The binder covered a small, largely nonpolar patch formed by two helices and the chain end of its target, a sequence from the L-seryl-tRNA(Sec) selenium transferase of Enterobacteriaceae.

Target sequence: MLTRSAEVIQIQAQRLQALLAAHYGAEFAVQVMPCLSQIGSGSLPVDRLPSAALTFTPHDGRGSHLESLAARWRELPVPVIGRIYDGRLWLDLRCLEDEQRFLEMLLK

Starting minibinder, 79 residues: GGSSASEKSLAYYLKEFAEMMKPFIDIKKRLNELDEKVLANLYKQFKVFLKNNPGKHAALIRKYLSEKEFAKEFKKIIA

Predicted starting complex, target first:
């Protein structure tokens, strides 16, 4: 069910990247990057699947901008949860269920 | 002689870009937020779009189209 190929997720990510860059691009570099999705309990080494993420990197390198963005997204009516790692906010798109609602919440 | 090929090329790329950005444009129109700042961001993304769609007319548009001219012509496309 949630077994879309990384290639399919990457194509979706590339399309969404353009939309999010038009909104966030003044403050963040918005990129498509490969990632691994955690699927199971983590009891087996193969519980990770290749995926694609949108990443948000502050142009000025300030980690406080990442924490602020993450906090705003957690407080949305349907929270958007990303991981902060290596100076970027990562949104793995494997679990994105409603693209239209996602865009309506993030492009405000 | 005219520049009829160049004229078609700009309108063509603006229409393709507008289709690609339609979800963004629709949301911003609904929120009444297609202001100068948003159009400036769209201009930057249009230049990226042209870089990703190579051709001699795309390269010339990317090099010479100003933000002001983009905003004027793009508004006509998405009106």
């Amino acid at each position: 069910m949630l077994t879309r190929s990384a290639e399919v997720i990457q194509i979706q990510a590339q399309r969404l990247q353009a939309l999010l860059a038009a909104h966030y691009g003044a403050e963040f570099a918005v990129q498509v990057m490969p990632c691994l999705s955690q699927i199971g309990s983590g009891s087996l080494p193969v519980d990770r699947l290749p995926s694609a993420a949108l990443t948000f990197t502050p142009h000025d390198g300030r980690g406080s901008h990442l924490e602020s963005l993450a906090a705003r997204w957690r407080e949305l009516p349907v929270p958007v949860i990303g991981r902060i790692y290596d100076g970027r906010l990562w949104l793995d798109l494997r679990c994105l269920e409603d693209e239209q609602r996602f865009l309506e919440m993030l492009l405000k | 002689g005219g520049s009829s090929a160049s004229e078609k090329s700009l309108a063509y790329y603006l229409k393709e870009f507008a289709e690609m950005m339609k979800p963004f444009i629709d949301i911003k129109k609904r929120l009444n937020e297609l202001d100068e700042k948003v159009l400036a961001n769209l201009y930057k993304q249009f230049k990226v779009f042209l870089k990703n769609n190579p051709g001699k007319h795309a390269a010339l548009i990317r090099k010479y189209l100003s933000e002001k001219e983009f905003a004027k012509e793009f508004k006509k496309i998405i009106a």

One target helix presented A18, L19, A21, A22 and H23, and the other presented L103 and E104, with L107 and K108 just beyond it. The binder's first helix spanned both, while its second met target A21 and A22. All structures and outcomes described here were predicted by computation, and none was tested experimentally.

Variant N41F gave a large loss of predicted affinity. In the starting design, N41 on the binder's second helix formed a hydrogen bond to the backbone of target A22. With phenylalanine there, no reliable complex emerged, which suggested that an aromatic ring could not fit so near the target helix.

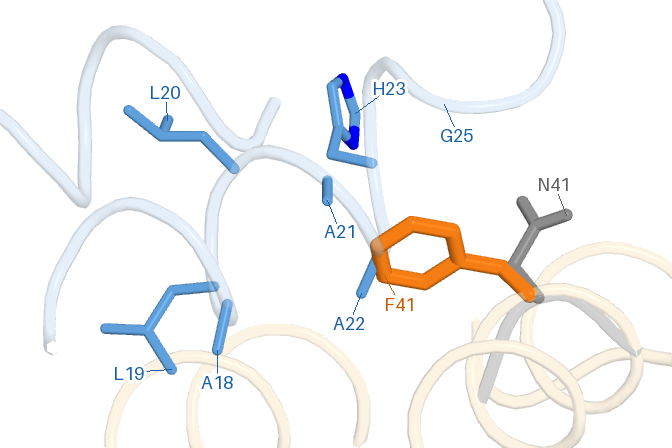
N41F overlaid on the earlier pose near target A21, A22 and H23, with the old side chain gray, the new one orange and target residues blue. In every panel, a dashed line is a polar contact in that particular model; the text goes by what most predictions agree on, which may be fewer bonds.

What M20F did to predicted binding was weaken it. M20, on the binder's first helix, only grazed target A18 and L19, whereas the phenylalanine settled against A18. The closer contact did not explain the loss, and the starting design remained the current lead.

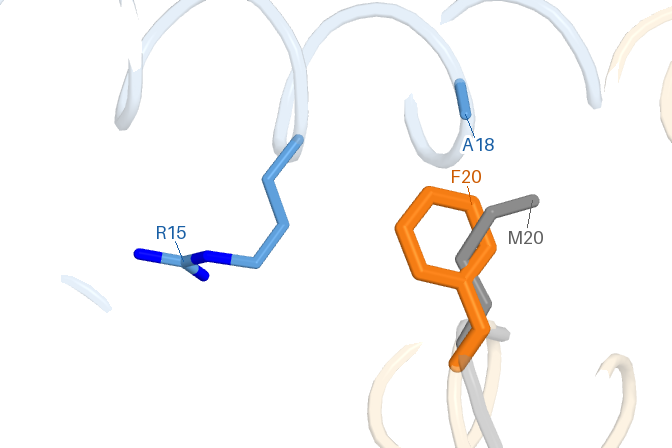
M20F beside target R15 and A18.

Versus the current lead, G55D/H57E was predicted to bind better. Neither the binder's loop position 55 nor position 57 on its third helix had a lasting contact with the target, before or after. The contacts therefore offered no explanation, and neither change could be credited alone. Both were carried forward.

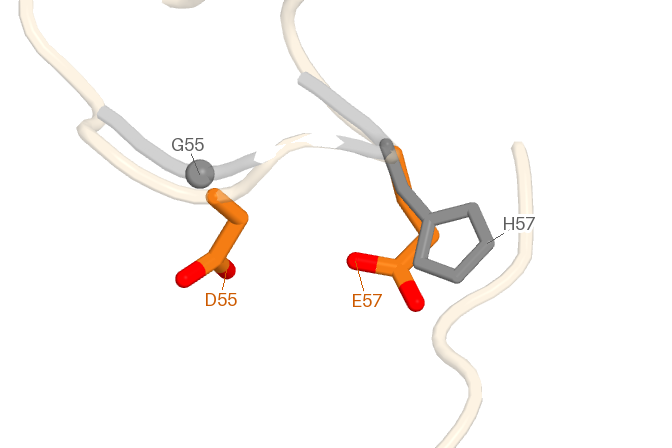
G55D/H57E, with no target residue near enough to be drawn.

When introduced into this binder, L31E had essentially no effect on modelled binding. L31, on the first helix, only brushed target L107 and K108 in the current lead, and the glutamate found no stable partner. Little seemed to be lost or gained, and the leucine stayed.

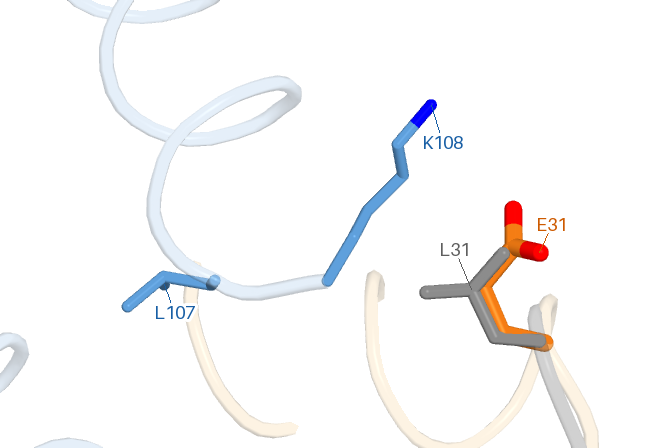
L31E near target L107 and K108.

Once F24L/R62A was introduced, the design became a weaker binder in the prediction. F24, on the first helix, nestled among target L19, A22, H23 and L107, bridging the two sides of the patch. Leucine reached the same four residues but perhaps filled the space less well. Nearby contacts also shifted, with binder P23 replacing I27 against target L103. Position 62 lay outside the interface, although its contribution could not be excluded.

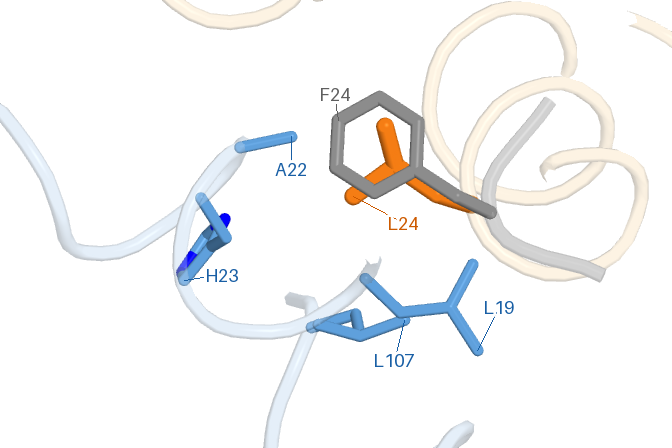
F24L among target L19, A22, H23 and L107.

Variant I27Y/R30K/F74L led to a steep fall in predicted affinity. On the binder's first helix, I27 had rested against target L103, E104 and L107, and R30 had formed a salt bridge with E104. F74, on the fourth helix, had no regular target contact. The variant could not be placed with confidence, and either crowding by tyrosine or a disturbed salt bridge might have contributed.

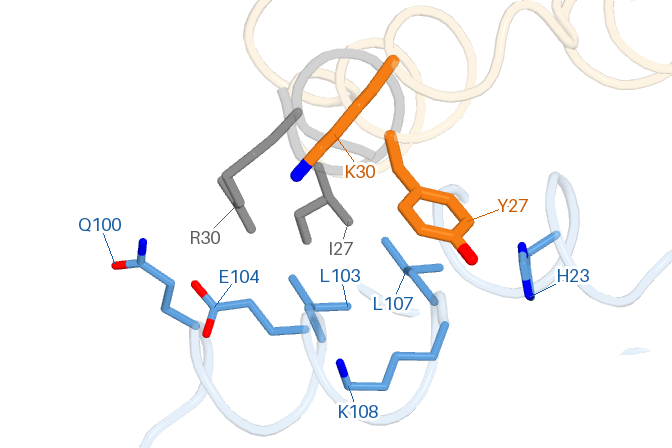
I27Y and R30K near target L103, E104, L107 and K108.

The effect of N41V was to weaken predicted binding greatly. Valine still touched target A22 but could not donate the hydrogen bond to its backbone. Binder F24 also lost target L19, and binder Q45 lost target A21. Valine branches close to the backbone and suits helices poorly, so it may have displaced its neighbors.

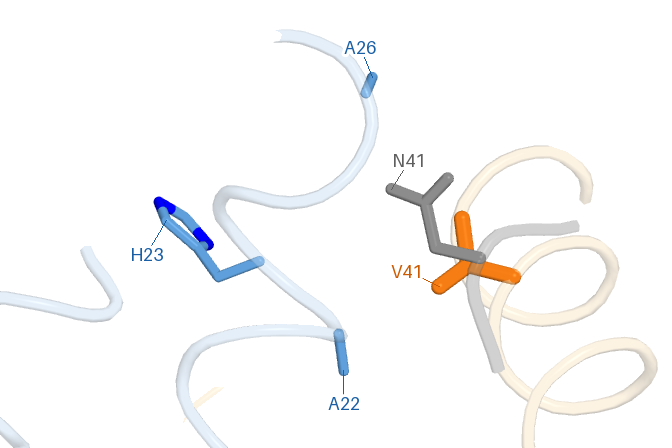
N41V beside target A22, H23 and A26.

Compared with the current lead, F24L/L42A was expected to bind far worse. Of the phenylalanine's four target partners, leucine retained only L107, while position 42 on the second helix stayed in marginal contact with target A22. Binder Q45 traded target A22 for A18, and binder I27 lost target L103. Shrinking two side chains together may have let the helices slip.

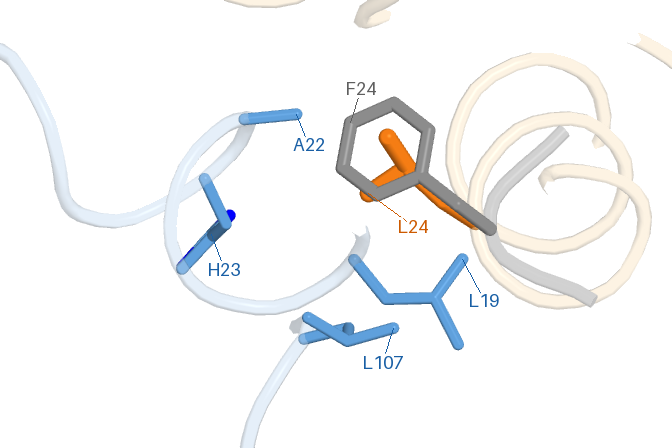
F24L from F24L/L42A, with target L19, A22, H23 and L107.

Introducing F24L/K56L/I61L impaired computed binding. Binder L24 again held only target L107, and positions 56 and 61 on the third helix remained clear of the interface. F24L had not been tested alone, but its presence in three poorer variants suggested that this site preferred the broad aromatic ring.

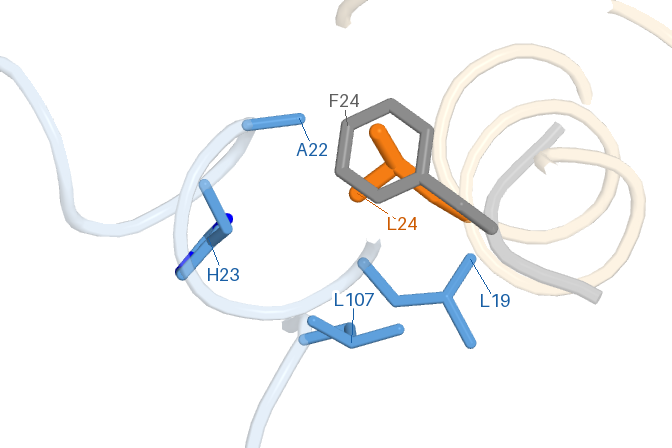
F24L from F24L/K56L/I61L, with target L19, A22, H23 and L107.

With K28H/R30E/Q45D, the design became a much weaker predicted binder. Binder K28 had made hydrogen bonds to target H23 and the backbone of target L107, R30 had paired with target E104, and Q45 had lain against target A21 and A22. No convincing bound arrangement remained. Histidine may have been too short, glutamate may have repelled E104, and aspartate brought charge to a nonpolar spot, but these effects could not be separated.

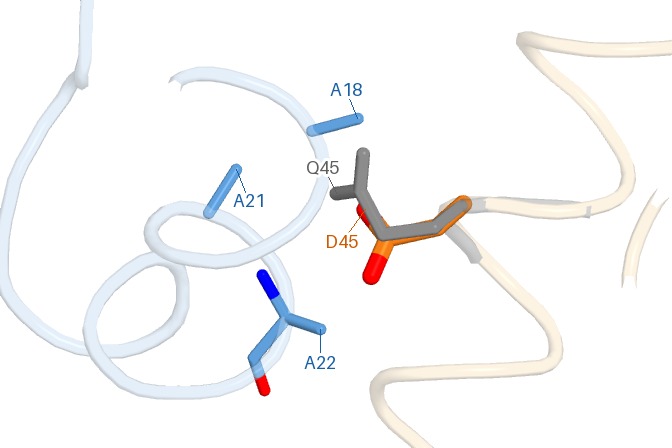
Q45D overlaid on the earlier pose, with target A18, A21 and A22.

Variant F24R/E33I/L42Y produced a large drop in predicted affinity, and its position on the target became uncertain. Arginine put a charge where the binder's phenylalanine had lain between target L19 and L107, a plausible cause. Binder E33, in a loop, had only skimmed target L107, as L42 had target A22, although their replacements could also have mattered.

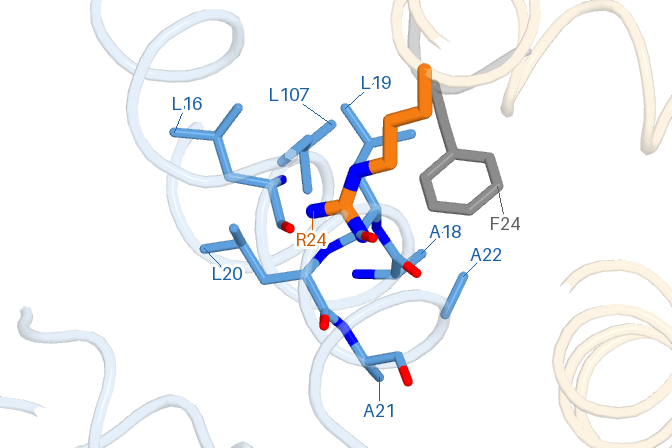
F24R overlaid on the earlier pose, near target L19, A22 and L107.

What P23I/K28R did was weaken modelled binding severely. P23, on the binder's first helix, had sat against target L19, and K28 had supplied its two hydrogen bonds. The variant had no well-defined binding mode. Arginine preserved the charge, so either its different shape or a change in the helix on losing proline could have been responsible.

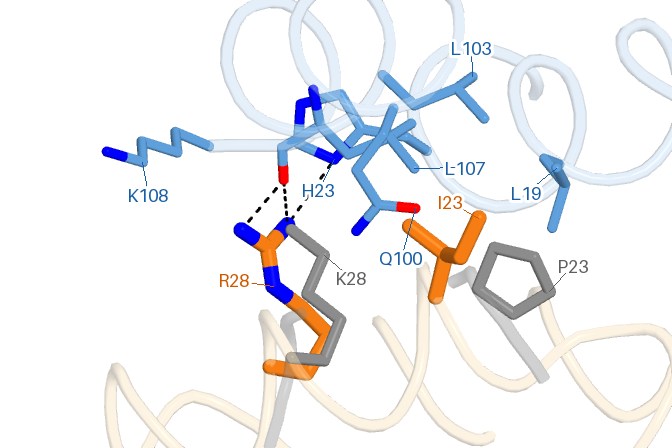
P23I/K28R near target L19, H23, L103 and L107.

Versus the current lead, N41A bound better in the prediction. Alanine gave up the hydrogen bond to target A22 and touched that residue only lightly, so the bond was evidently dispensable. Taken with the phenylalanine and valine results, this suggested a tight space that tolerated asparagine but preferred a small, helix-favoring residue. N41A joined G55D/H57E in the current lead.

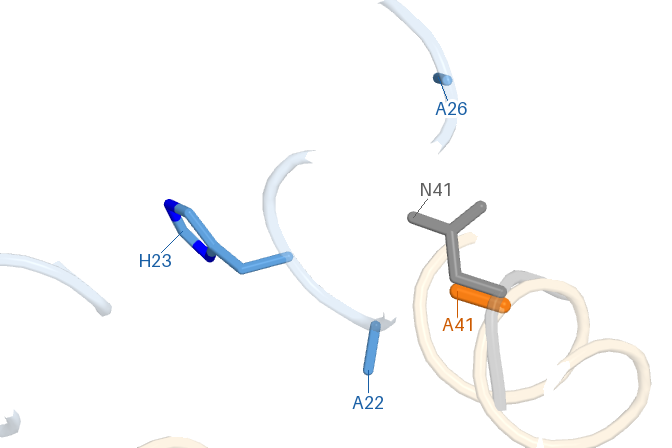
N41A beside target A22, H23 and A26.

When introduced into this new lead, K28E sharply impaired predicted binding, leaving no credible complex. The lysine had bonded to target H23 and the backbone of target L107. Glutamate is shorter, oppositely charged and unable to donate a hydrogen bond to a backbone carbonyl. This single change pointed to binder K28 as a polar anchor.

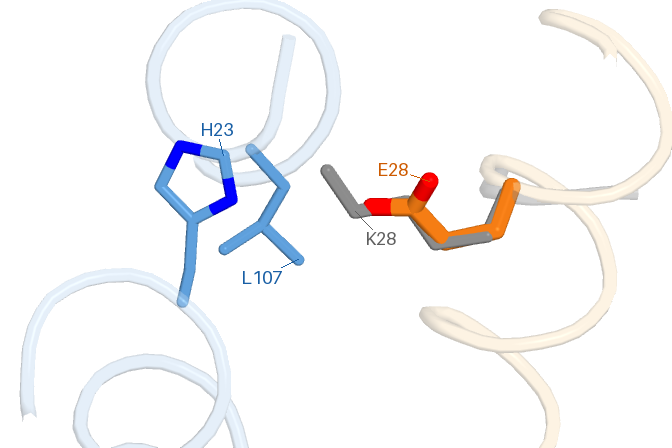
K28E overlaid on the earlier pose, with target H23 and L107.

Once I27W/K28N/A41Y was introduced, the design was expected to be a far weaker binder, and it found no dependable placement. Tryptophan added bulk against target L103, E104 and L107, asparagine shortened the reach toward target H23, and tyrosine put a ring beside target A22. Any of the three might have disrupted the fit.

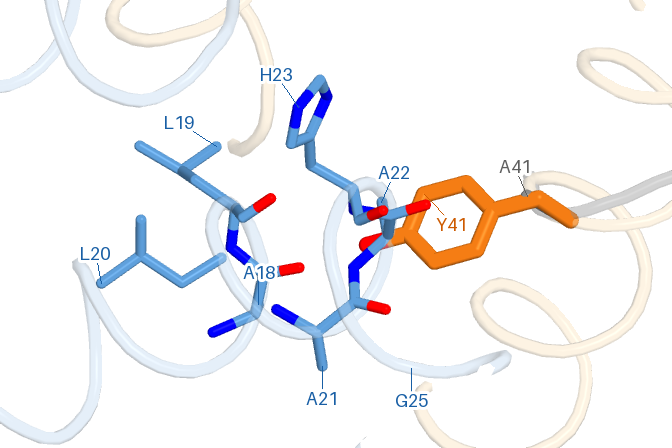
A41Y overlaid on the earlier pose, near target A21, A22 and H23.

Variant I27Y showed a large loss of computed affinity. Isoleucine had fitted against target L103, E104 and L107, whereas with tyrosine the complex could no longer be modelled reliably. The long, polar-tipped ring was probably too large for this site. This change alone could thus have accounted for the result with I27Y/R30K/F74L.

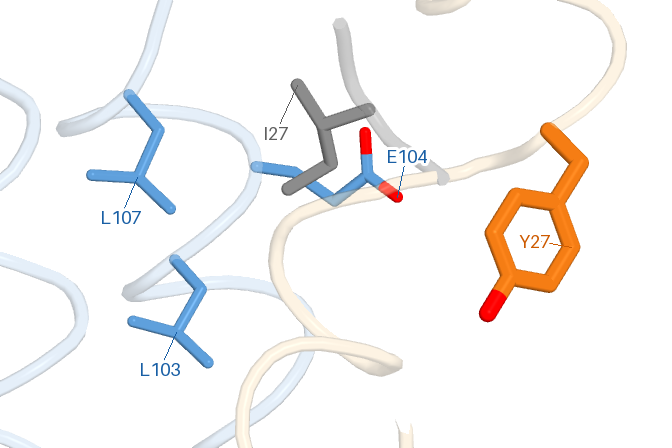
I27Y beside target L103, E104 and L107.

The effect of M21A was to weaken predicted binding drastically. M21, on the binder's first helix, had covered target A18 and L19, but alanine scarcely reached L19. A new contact between binder M20 and target R15 did not make up the difference. Unlike position 41, this position appeared to need a long nonpolar side chain.

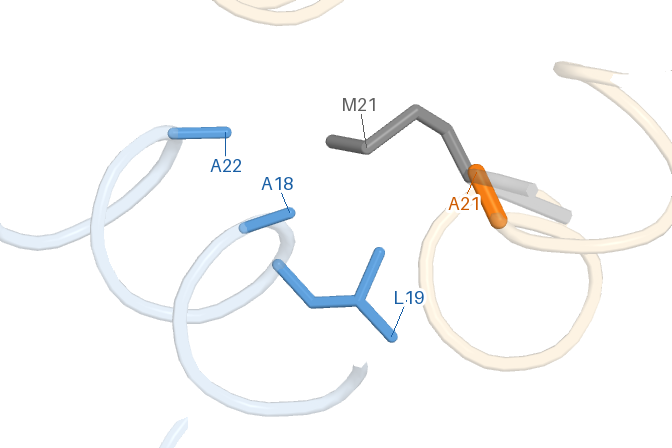
M21A near target A18, L19 and A22.

Against the current lead, L31E/Y64K/I77V was predicted to bind better. Binder L31 had leaned on target K108, and E31 now formed a salt bridge with it, although that lysine also came close to the like-charged binder R30. Positions 64 and 77, on the third and fourth helices, made no persistent target contact. The salt bridge was a plausible contributor, but L31E alone had been neutral in an earlier lead, so the gain could be assigned only to the set. All three changes were kept.

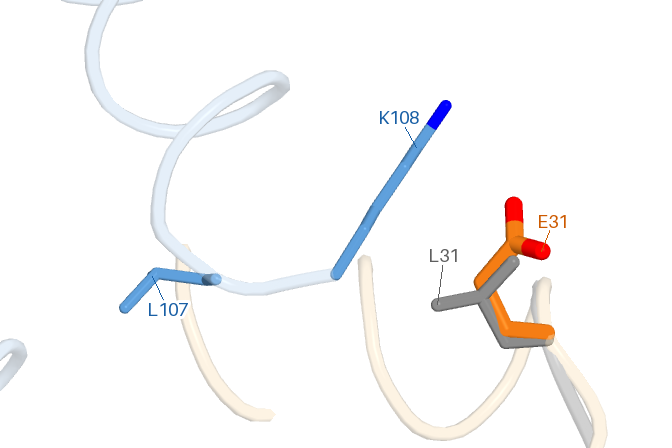
L31E from L31E/Y64K/I77V, with target L107 and K108.

The best design overall carried L31E/N41A/G55D/H57E/Y64K/I77V. It had a confidently modelled interface and was predicted to bind far better than the starting design.

Final sequence: GGSSASEKSLAYYLKEFAEMMKPFIDIKKRENELDEKVLAALYKQFKVFLKNNPDKEAALIRKKLSEKEFAKEFKKVIA

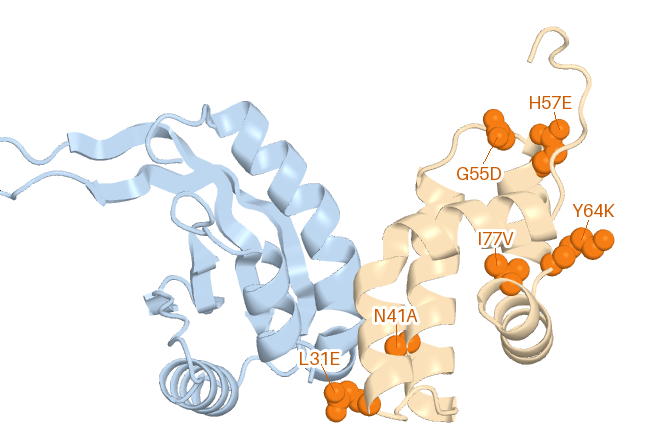
The final complex, with the target pale blue, the binder pale orange and side chains that differ from the start shown as orange spheres.

The predictions favored a binder with a closely fitted nonpolar face on its first helix. This meant a long methionine at 21 over target A18 and L19, an aromatic phenylalanine at 24 against target A22, H23 and L107, and a compact isoleucine at 27 against target L103, E104 and L107. They also favored lysine at 28, bonding to target H23 and the L107 backbone, and a small alanine at 41, where the second helix passed target A22. Binder P23, Q45 and the salt bridges from R30 to target E104 and from E31 to target K108 completed the interface, though their individual value was less certain.

The predictions argued against trimming position 21, reversing the charge at 28, placing large rings at 20, 27 or 41, or using valine at 41. On the weaker evidence of combined changes, they also disfavored leucine or arginine at 24.